# Mutating a minibinder against a quorum-sensing-regulated virulence factor

The binder covered a mostly helical, largely hydrophobic surface, where phenylalanines and aliphatic side chains lay among a few polar groups. That surface belonged to a quorum-sensing-regulated virulence factor from a viral metagenome, possibly one domain of the full protein.

Target sequence: MKIDYSKIPEHCQKGMKHYIEHGIIPGDFLQAIICNNLVESFARADDTNILYLFDYASFLCNEIPTSAWGSKEKMLEWANGFHPQKPDLPELSEDDYRNGGR

Starting binder, 86 residues: SKKKEEEARRKFRKKQLKAYKQLRKRLKESLKKAKSKKKRKKIKEAIKLDEEIIKKLKNGKDVAPELTQEAWNLLLNVFADSEDDQ

Backbone model:
């Protein structure tokens, strides 16, 4: 809603959204983008992404919090800050909490 | 093998060239829209570095990782400066 994912190539929108909104670490290309590793970004980019690096930079700067990108450490901290807000339908998630979070 | 490595380097330079040419195009478009002297200066600096990199790649030269990162950092600075600074 607040974040406009349509600014980046369509086939990467889902992976970026899952990372930002749920802390799910994406594939290697998006990790390189998120971690500010442009050399690796070039190496991993497909024929579409290689033409849209400007748009990824704009997206990072304008759409998402700076705490979510810029280094591997920031990426890992961002992801580690997430907890499932909605329990899955199975009660096992609540049992895990009661058992001390194995 | 050497032939496989040379082909990989050539392909990598071609990918970089495509990216930097597109980046240059987008930066020039941004320059046309920018009104602030400060933002225009940052965009011009980014274009200058972009063109230096394009020249190296067209000459078959590898681009040092530090220069690649510098170009990226300049691009990020372009977007960080809204001139509507807090």
């Amino acid at each position: 809603m607040k974040i406009d994912y349509s600014k980046i190539p369509e086939h990467c929108q889902k992976g970026m959204k899952h990372y930002i909104e749920h802390g799910i670490i994406p594939g290697d290309f998006l990790q390189a983008i998120i971690c500010n590793n442009l050399v690796e970004s070039f190496a991993r980019a497909d024929d579409t992404n290689i033409l849209y690096l400007f748009d990824y930079a704009s997206f990072l700067c304008n759409e998402i919090p700076t705490s979510a990108w810029g280094s591997k450490e920031k990426m890992l901290e961002w992801a580690n800050g997430f907890h499932p807000q909605k329990p899955d339908l199975p009660e096992l998630s609540e049992d895990d909490y009661r058992n001390g979070g194995r | 093998s050497k032939k496989k490595e040379e082909e990989a380097r050539r392909k990598f330079r071609k990918k970089q060239l495509k990216a930097y040419k597109q980046l240059r195009k987008r930066l020039k478009e941004s320059l046309k829209k920018a009104k602030s002297k400060k933002k225009r200066k940052k965009i011009k600096e980014a274009i200058k570095l972009d063109e230096e990199i394009i020249k190296k790649l067209k000459n078959g030269k590898d681009v040092a990782p530090e220069l690649t990162q510098e170009a990226w950092n300049l691009l990020l600075n372009v977007f960080a400066d809204s001139e509507d600074d807090q």

The binder's first and third helices lay against target Phe42, Phe54 and their neighbours. Each candidate mutated the running best binder, initially the starting design, and replaced it only if predicted affinity increased. Every structure and every change in affinity described here was computed rather than measured.

## Glutamine 16 to asparagine, tryptophan 72 to leucine, asparagine 73 to serine

Predicted affinity decreased sharply. Gln16 had rested on target Phe42, while Trp72 had hydrogen-bonded to target Asn36 and covered target Leu38 and Ala57. The candidate could not be placed reliably. Leucine lacks tryptophan's broad ring and hydrogen-bond donor, one possible cause among the three changes.

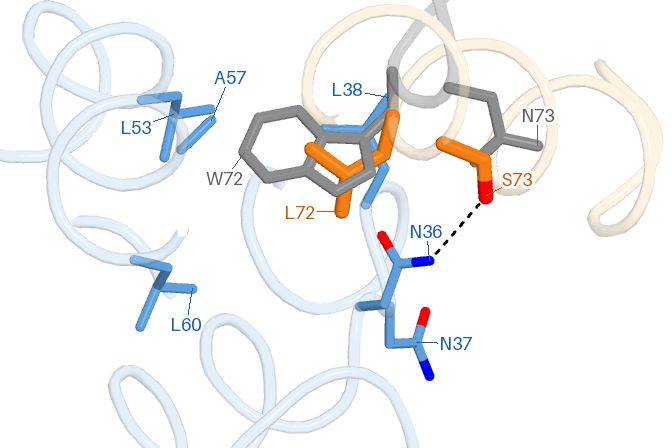
Tryptophan 72 to leucine and asparagine 73 to serine (old side chains gray, new orange), with target Asn36, Leu38 and Ala57 (blue). Here and below, any dashes link polar atoms that lie close in one sampled model; the discussion ignores those that don't recur across predictions.

## Phenylalanine 12 to methionine, leucine 27 to isoleucine

This pair was expected to reduce affinity greatly. Met12 kept phenylalanine's contact with target Ala43 but lost target Phe42, while Ile27 still met target Phe54. Binder Lys15 also lost its hydrogen bond to the target Ala43 backbone, and new contacts elsewhere apparently did not compensate.

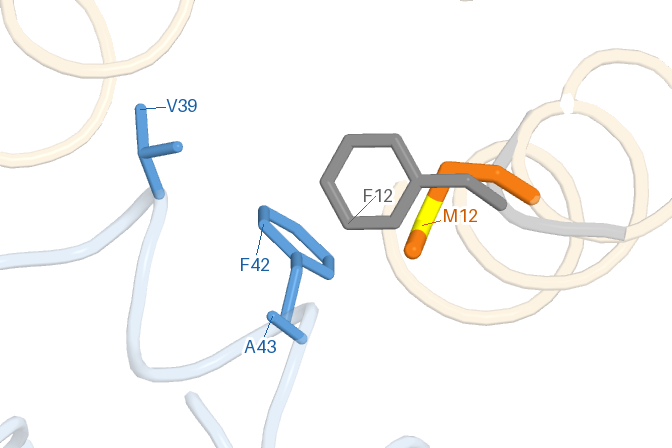
Phenylalanine 12 to methionine, with target Val39, Phe42 and Ala43.

## Threonine 68 to isoleucine, tryptophan 72 to phenylalanine

A large decrease in predicted affinity followed, and no dependable complex emerged. Thr68 had sat against target Leu38, Val39 and Phe42, where isoleucine may have been too bulky. Phenylalanine at 72 could not supply the hydrogen bond to target Asn36.

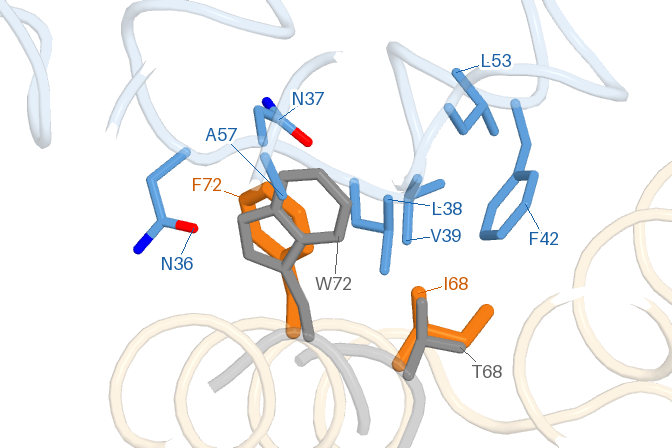
Threonine 68 to isoleucine and tryptophan 72 to phenylalanine, with target Asn36, Leu38 and Phe42.

## Phenylalanine 12 to serine, threonine 68 to glutamine, phenylalanine 79 to tyrosine

Predicted affinity decreased. Ser12 gave up target Phe42 and Ala43, and Gln68 only grazed the patch threonine had covered. Tyr79 retained target Ala57 and Ser58 but lost target Phe54 and Cys61. Thinner packing at any of these positions could have contributed.

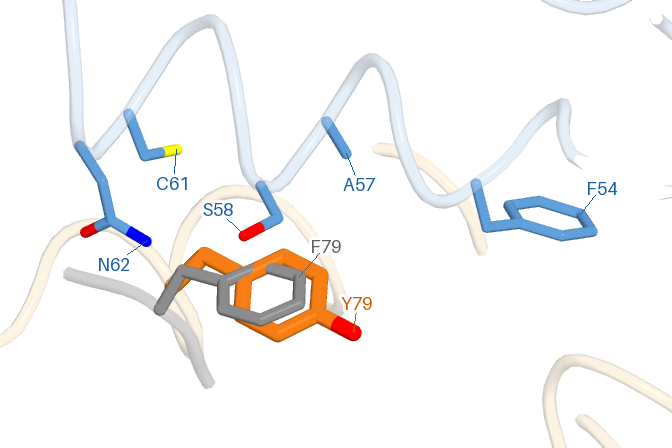
Phenylalanine 79 to tyrosine, with target Phe54, Ala57, Ser58 and Cys61.

## Tyrosine 20 to proline

This mutation alone decreased predicted affinity steeply. Tyr20 had leaned on target Phe42, and with proline the binding mode became uncertain. Proline lacks a backbone amide hydrogen, so it probably disturbed the first helix besides removing an aromatic contact.

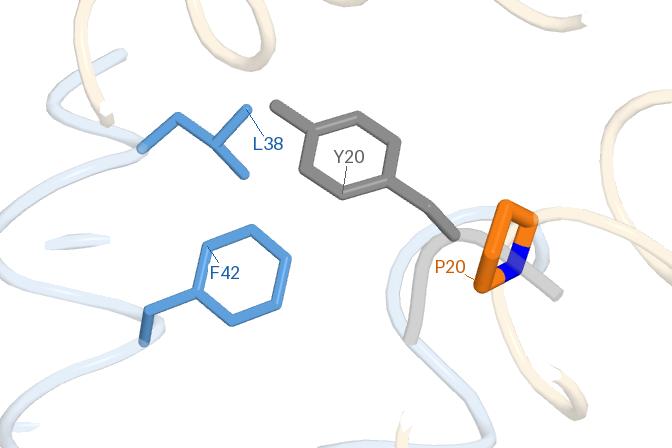
Tyrosine 20 to proline, with target Leu38 and Phe42.

## Arginine 26 to glutamate, leucine 76 to asparagine

These mutations were expected to reduce affinity severely, and left no credible arrangement. Arg26 had touched target Phe54 and formed a salt bridge with target Asp55, which glutamate would likely repel. Leu76 had covered target Ala57, Cys61 and Trp69, a nonpolar patch probably ill suited to asparagine.

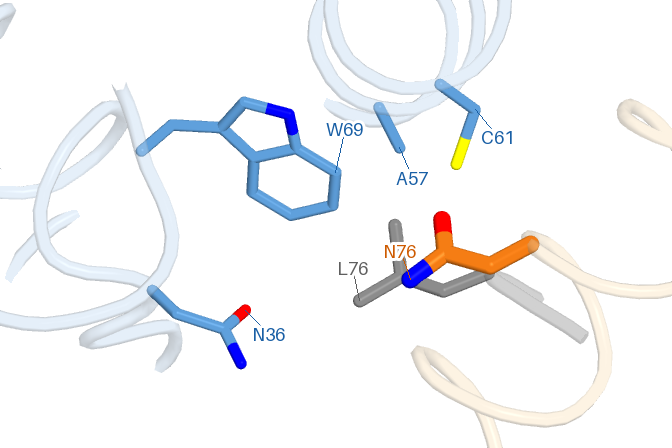
Leucine 76 to asparagine, with target Ala57, Cys61 and Trp69.

## Alanine 19 to valine

Predicted affinity decreased greatly. Ala19 had tucked its methyl group against target Phe42 and Ile50, whereas the valine candidate had no reliable placement. A branched side chain may have held the helix away from the target.

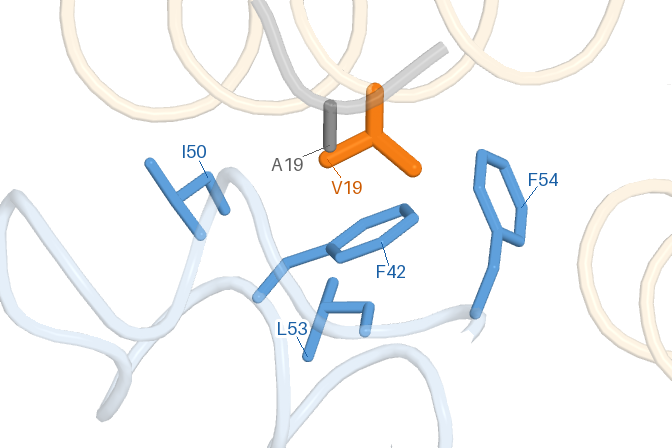
Alanine 19 to valine, with target Phe42 and Ile50.

## Alanine 19 to isoleucine, asparagine 73 to valine

The decrease in predicted affinity was again large, and the complex again uncertain. This fitted the idea of limited room beside target Phe42 and Ile50, although the mutation at 73 may also have mattered.

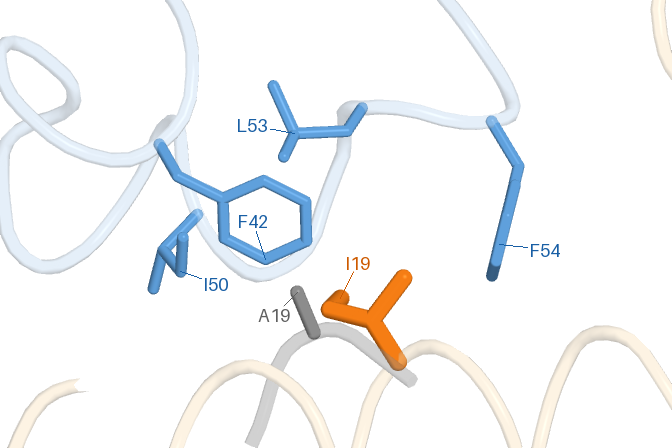
Alanine 19 to isoleucine, with target Phe42 and Ile50.

## Glutamine 22 to glutamate, phenylalanine 79 to glutamine, alanine 80 to methionine

Predicted affinity increased, and all three mutations entered the running best. Glu22 stayed on target Leu51. Gln79 kept phenylalanine's contacts and added a hydrogen bond to the target Phe54 backbone. In a loop where alanine had made no lasting contact, the longer Met80 reached target Cys61.

Elsewhere, binder Lys15 and Lys18 gained packing against target Ala45 and Leu51, respectively, and binder Gln69 hydrogen-bonded to the target Asn36 backbone. This candidate alone could not show which mutation helped.

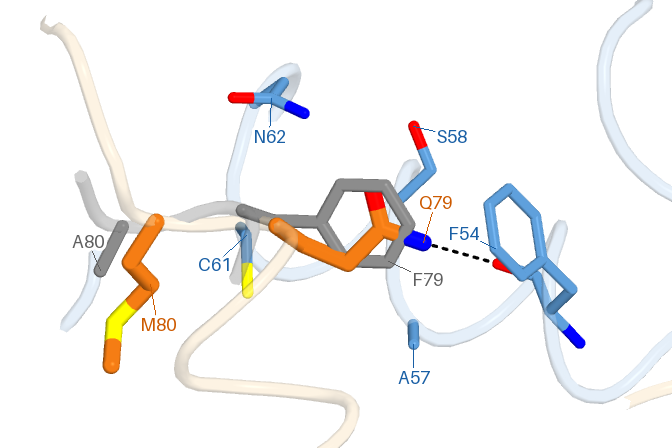
Phenylalanine 79 to glutamine and alanine 80 to methionine, with target Phe54, Ser58 and Cys61.

## Threonine 68 to isoleucine

On its own, this mutation was expected to reduce affinity strongly. Threonine's fit against target Leu38, Val39 and Phe42 gave way to an unresolved binding mode. Even among hydrophobic neighbours, a smaller or more polar side chain seemed preferable.

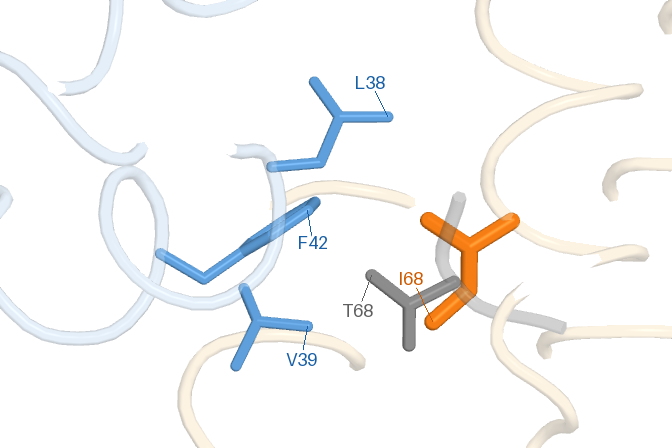
Threonine 68 to isoleucine, with target Leu38, Val39 and Phe42.

## Tyrosine 20 to alanine, glutamate 22 to glutamine

Predicted affinity decreased markedly, without a trustworthy model of the complex. Both glutamate and glutamine at 22 had previously contacted target Leu51, so removing the ring beside target Phe42 was the likelier cause, though it was not isolated.

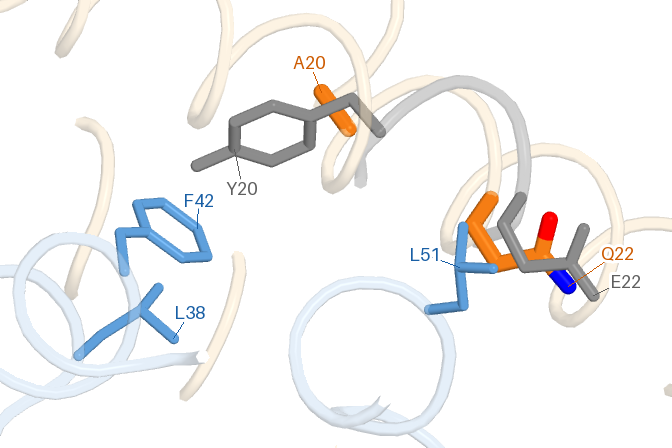
Tyrosine 20 to alanine and glutamate 22 to glutamine, with target Leu38, Phe42 and Leu51.

## Phenylalanine 12 to tryptophan, glutamate 22 to aspartate, leucine 75 to asparagine

This combination sharply decreased predicted affinity and left the binder's position in doubt. Tryptophan may have crowded target Phe42 and Ala43, aspartate may have fallen short of target Leu51, and asparagine replaced a nonpolar partner of target Phe54 and Ala57.

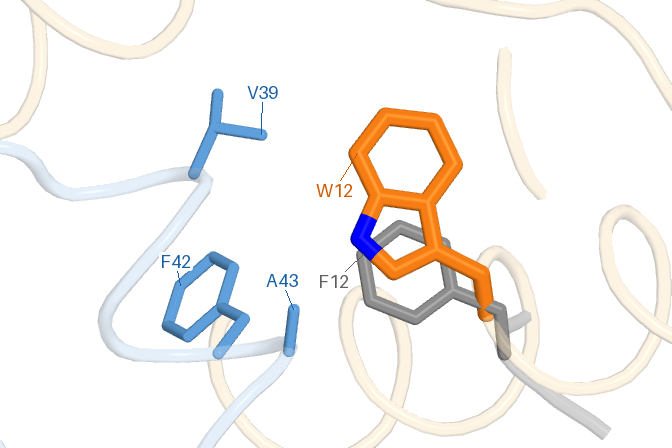
Phenylalanine 12 to tryptophan, with target Val39, Phe42 and Ala43.

## Glutamine 16 to methionine

Methionine was expected to reduce affinity greatly. Gln16 had lain against target Phe42, and its replacement yielded no convincing complex. Since methionine usually suits aromatic neighbours, the contacts did not explain this result.

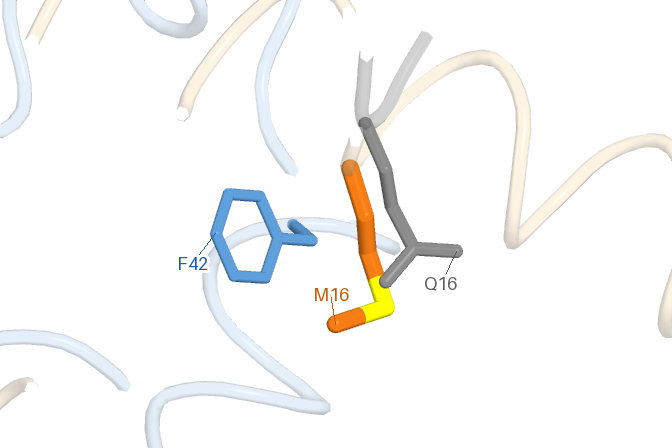
Glutamine 16 to methionine, with target Phe42.

## Glutamine 79 to phenylalanine

This reversion was expected to enhance affinity and became the running best. Phe79 lost the backbone hydrogen bond but still covered target Phe54, Ala57, Ser58 and Cys61. Burying a ring was apparently worth more than that bond. By inference, the earlier gain had come from Glu22, Met80 or both.

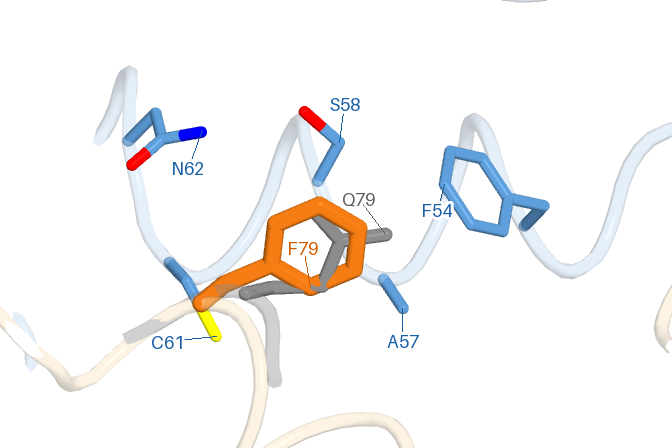
Glutamine 79 to phenylalanine, with target Phe54, Ala57, Ser58 and Cys61.

## Leucine 75 to glutamine

Predicted affinity decreased steeply. Leucine had pressed against target Phe54 and Ala57, which glutamine merely brushed. Other contacts also disappeared, including binder Thr68 with target Leu38, suggesting that a polar group here loosened the wider interface.

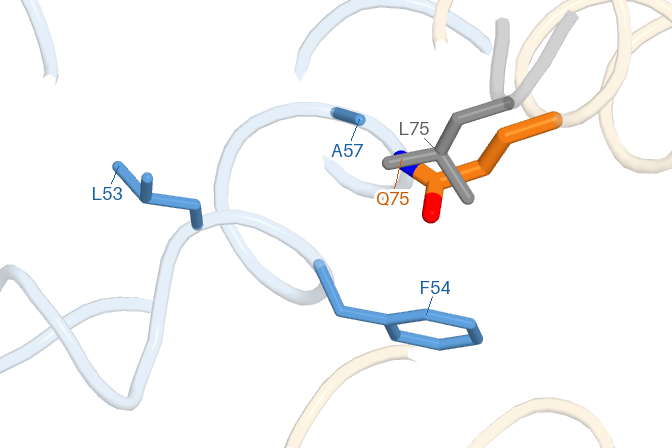
Leucine 75 to glutamine, with target Leu53, Phe54 and Ala57.

## Phenylalanine 12 to leucine, tryptophan 72 to tyrosine, methionine 80 to aspartate

The result was a large decrease in predicted affinity. Leu12 only skimmed target Phe42, Tyr72 lost target Leu53 and the hydrogen bond to target Asn36, and Asp80 lost methionine's light contact with target Cys61. Their separate costs remained unknown.

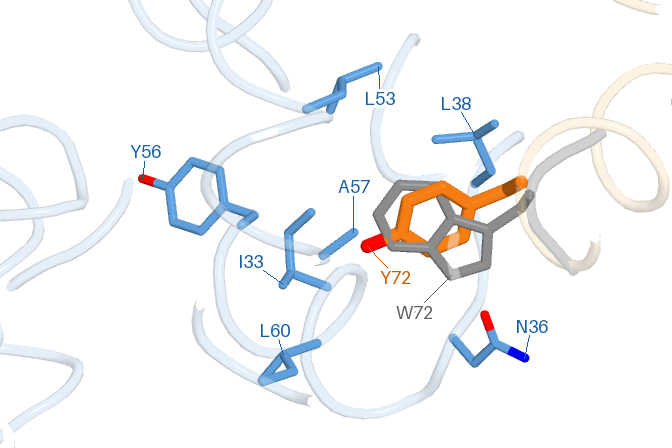
Tryptophan 72 to tyrosine, with target Asn36, Leu38, Leu53 and Ala57.

## Leucine 23 to isoleucine, glutamate 83 to lysine

Predicted affinity increased, and both mutations were kept. Ile23 touched target Leu53 and Phe54 more lightly than leucine had, and loop position 83 made no persistent contact before or after. The contacts therefore offered no explanation.

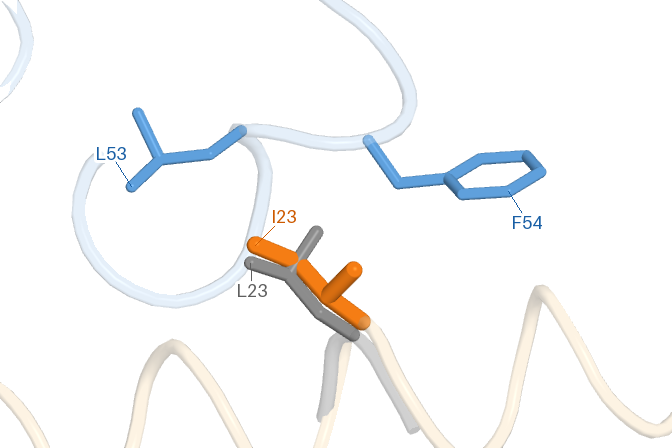
Leucine 23 to isoleucine, with target Leu53 and Phe54.

## The final design and what the predictions favored

The last candidate was the best overall: SKKKEEEARRKFRKKQLKAYKEIRKRLKESLKKAKSKKKRKKIKEAIKLDEEIIKKLKNGKDVAPELTQEAWNLLLNVFMDSKDDQ

It carried glutamine 22 to glutamate, leucine 23 to isoleucine, alanine 80 to methionine and glutamate 83 to lysine. Its interface was modelled confidently, and its predicted affinity was far above the starting design's.

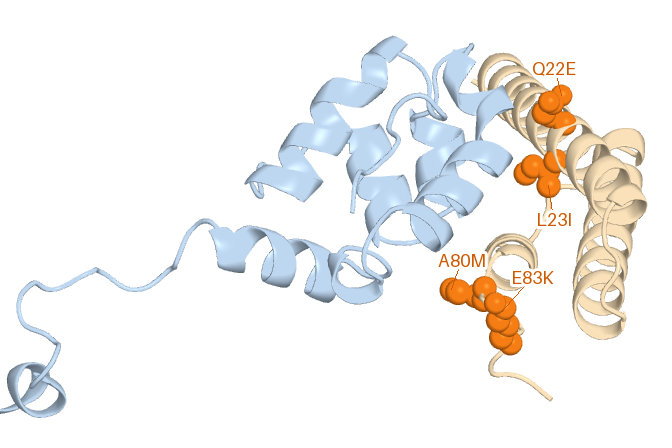
The final complex, with the target pale blue, the binder pale orange and side chains that differ from the start as orange spheres.

Around target Phe42, the predictions favored aromatic Phe12 and Tyr20, glutamine at 16, and compact Ala19 and Thr68 on the binder. Along target Phe54, Ala57 and Cys61, they favored hydrophobic Leu75, Leu76 and Phe79, perhaps extended by Met80. The favored binder also kept polar links from Lys15 and Gln69 to the target backbone, Arg26 to target Asp55, and Trp72 to target Asn36. Several of these preferences rested only on modelled contacts or combined mutations.

Single mutations showed most clearly what the predictions disfavored: methionine at 16, proline at 20, added branched bulk at 19 or 68, and glutamine in place of the hydrophobic side chain at 75 or 79.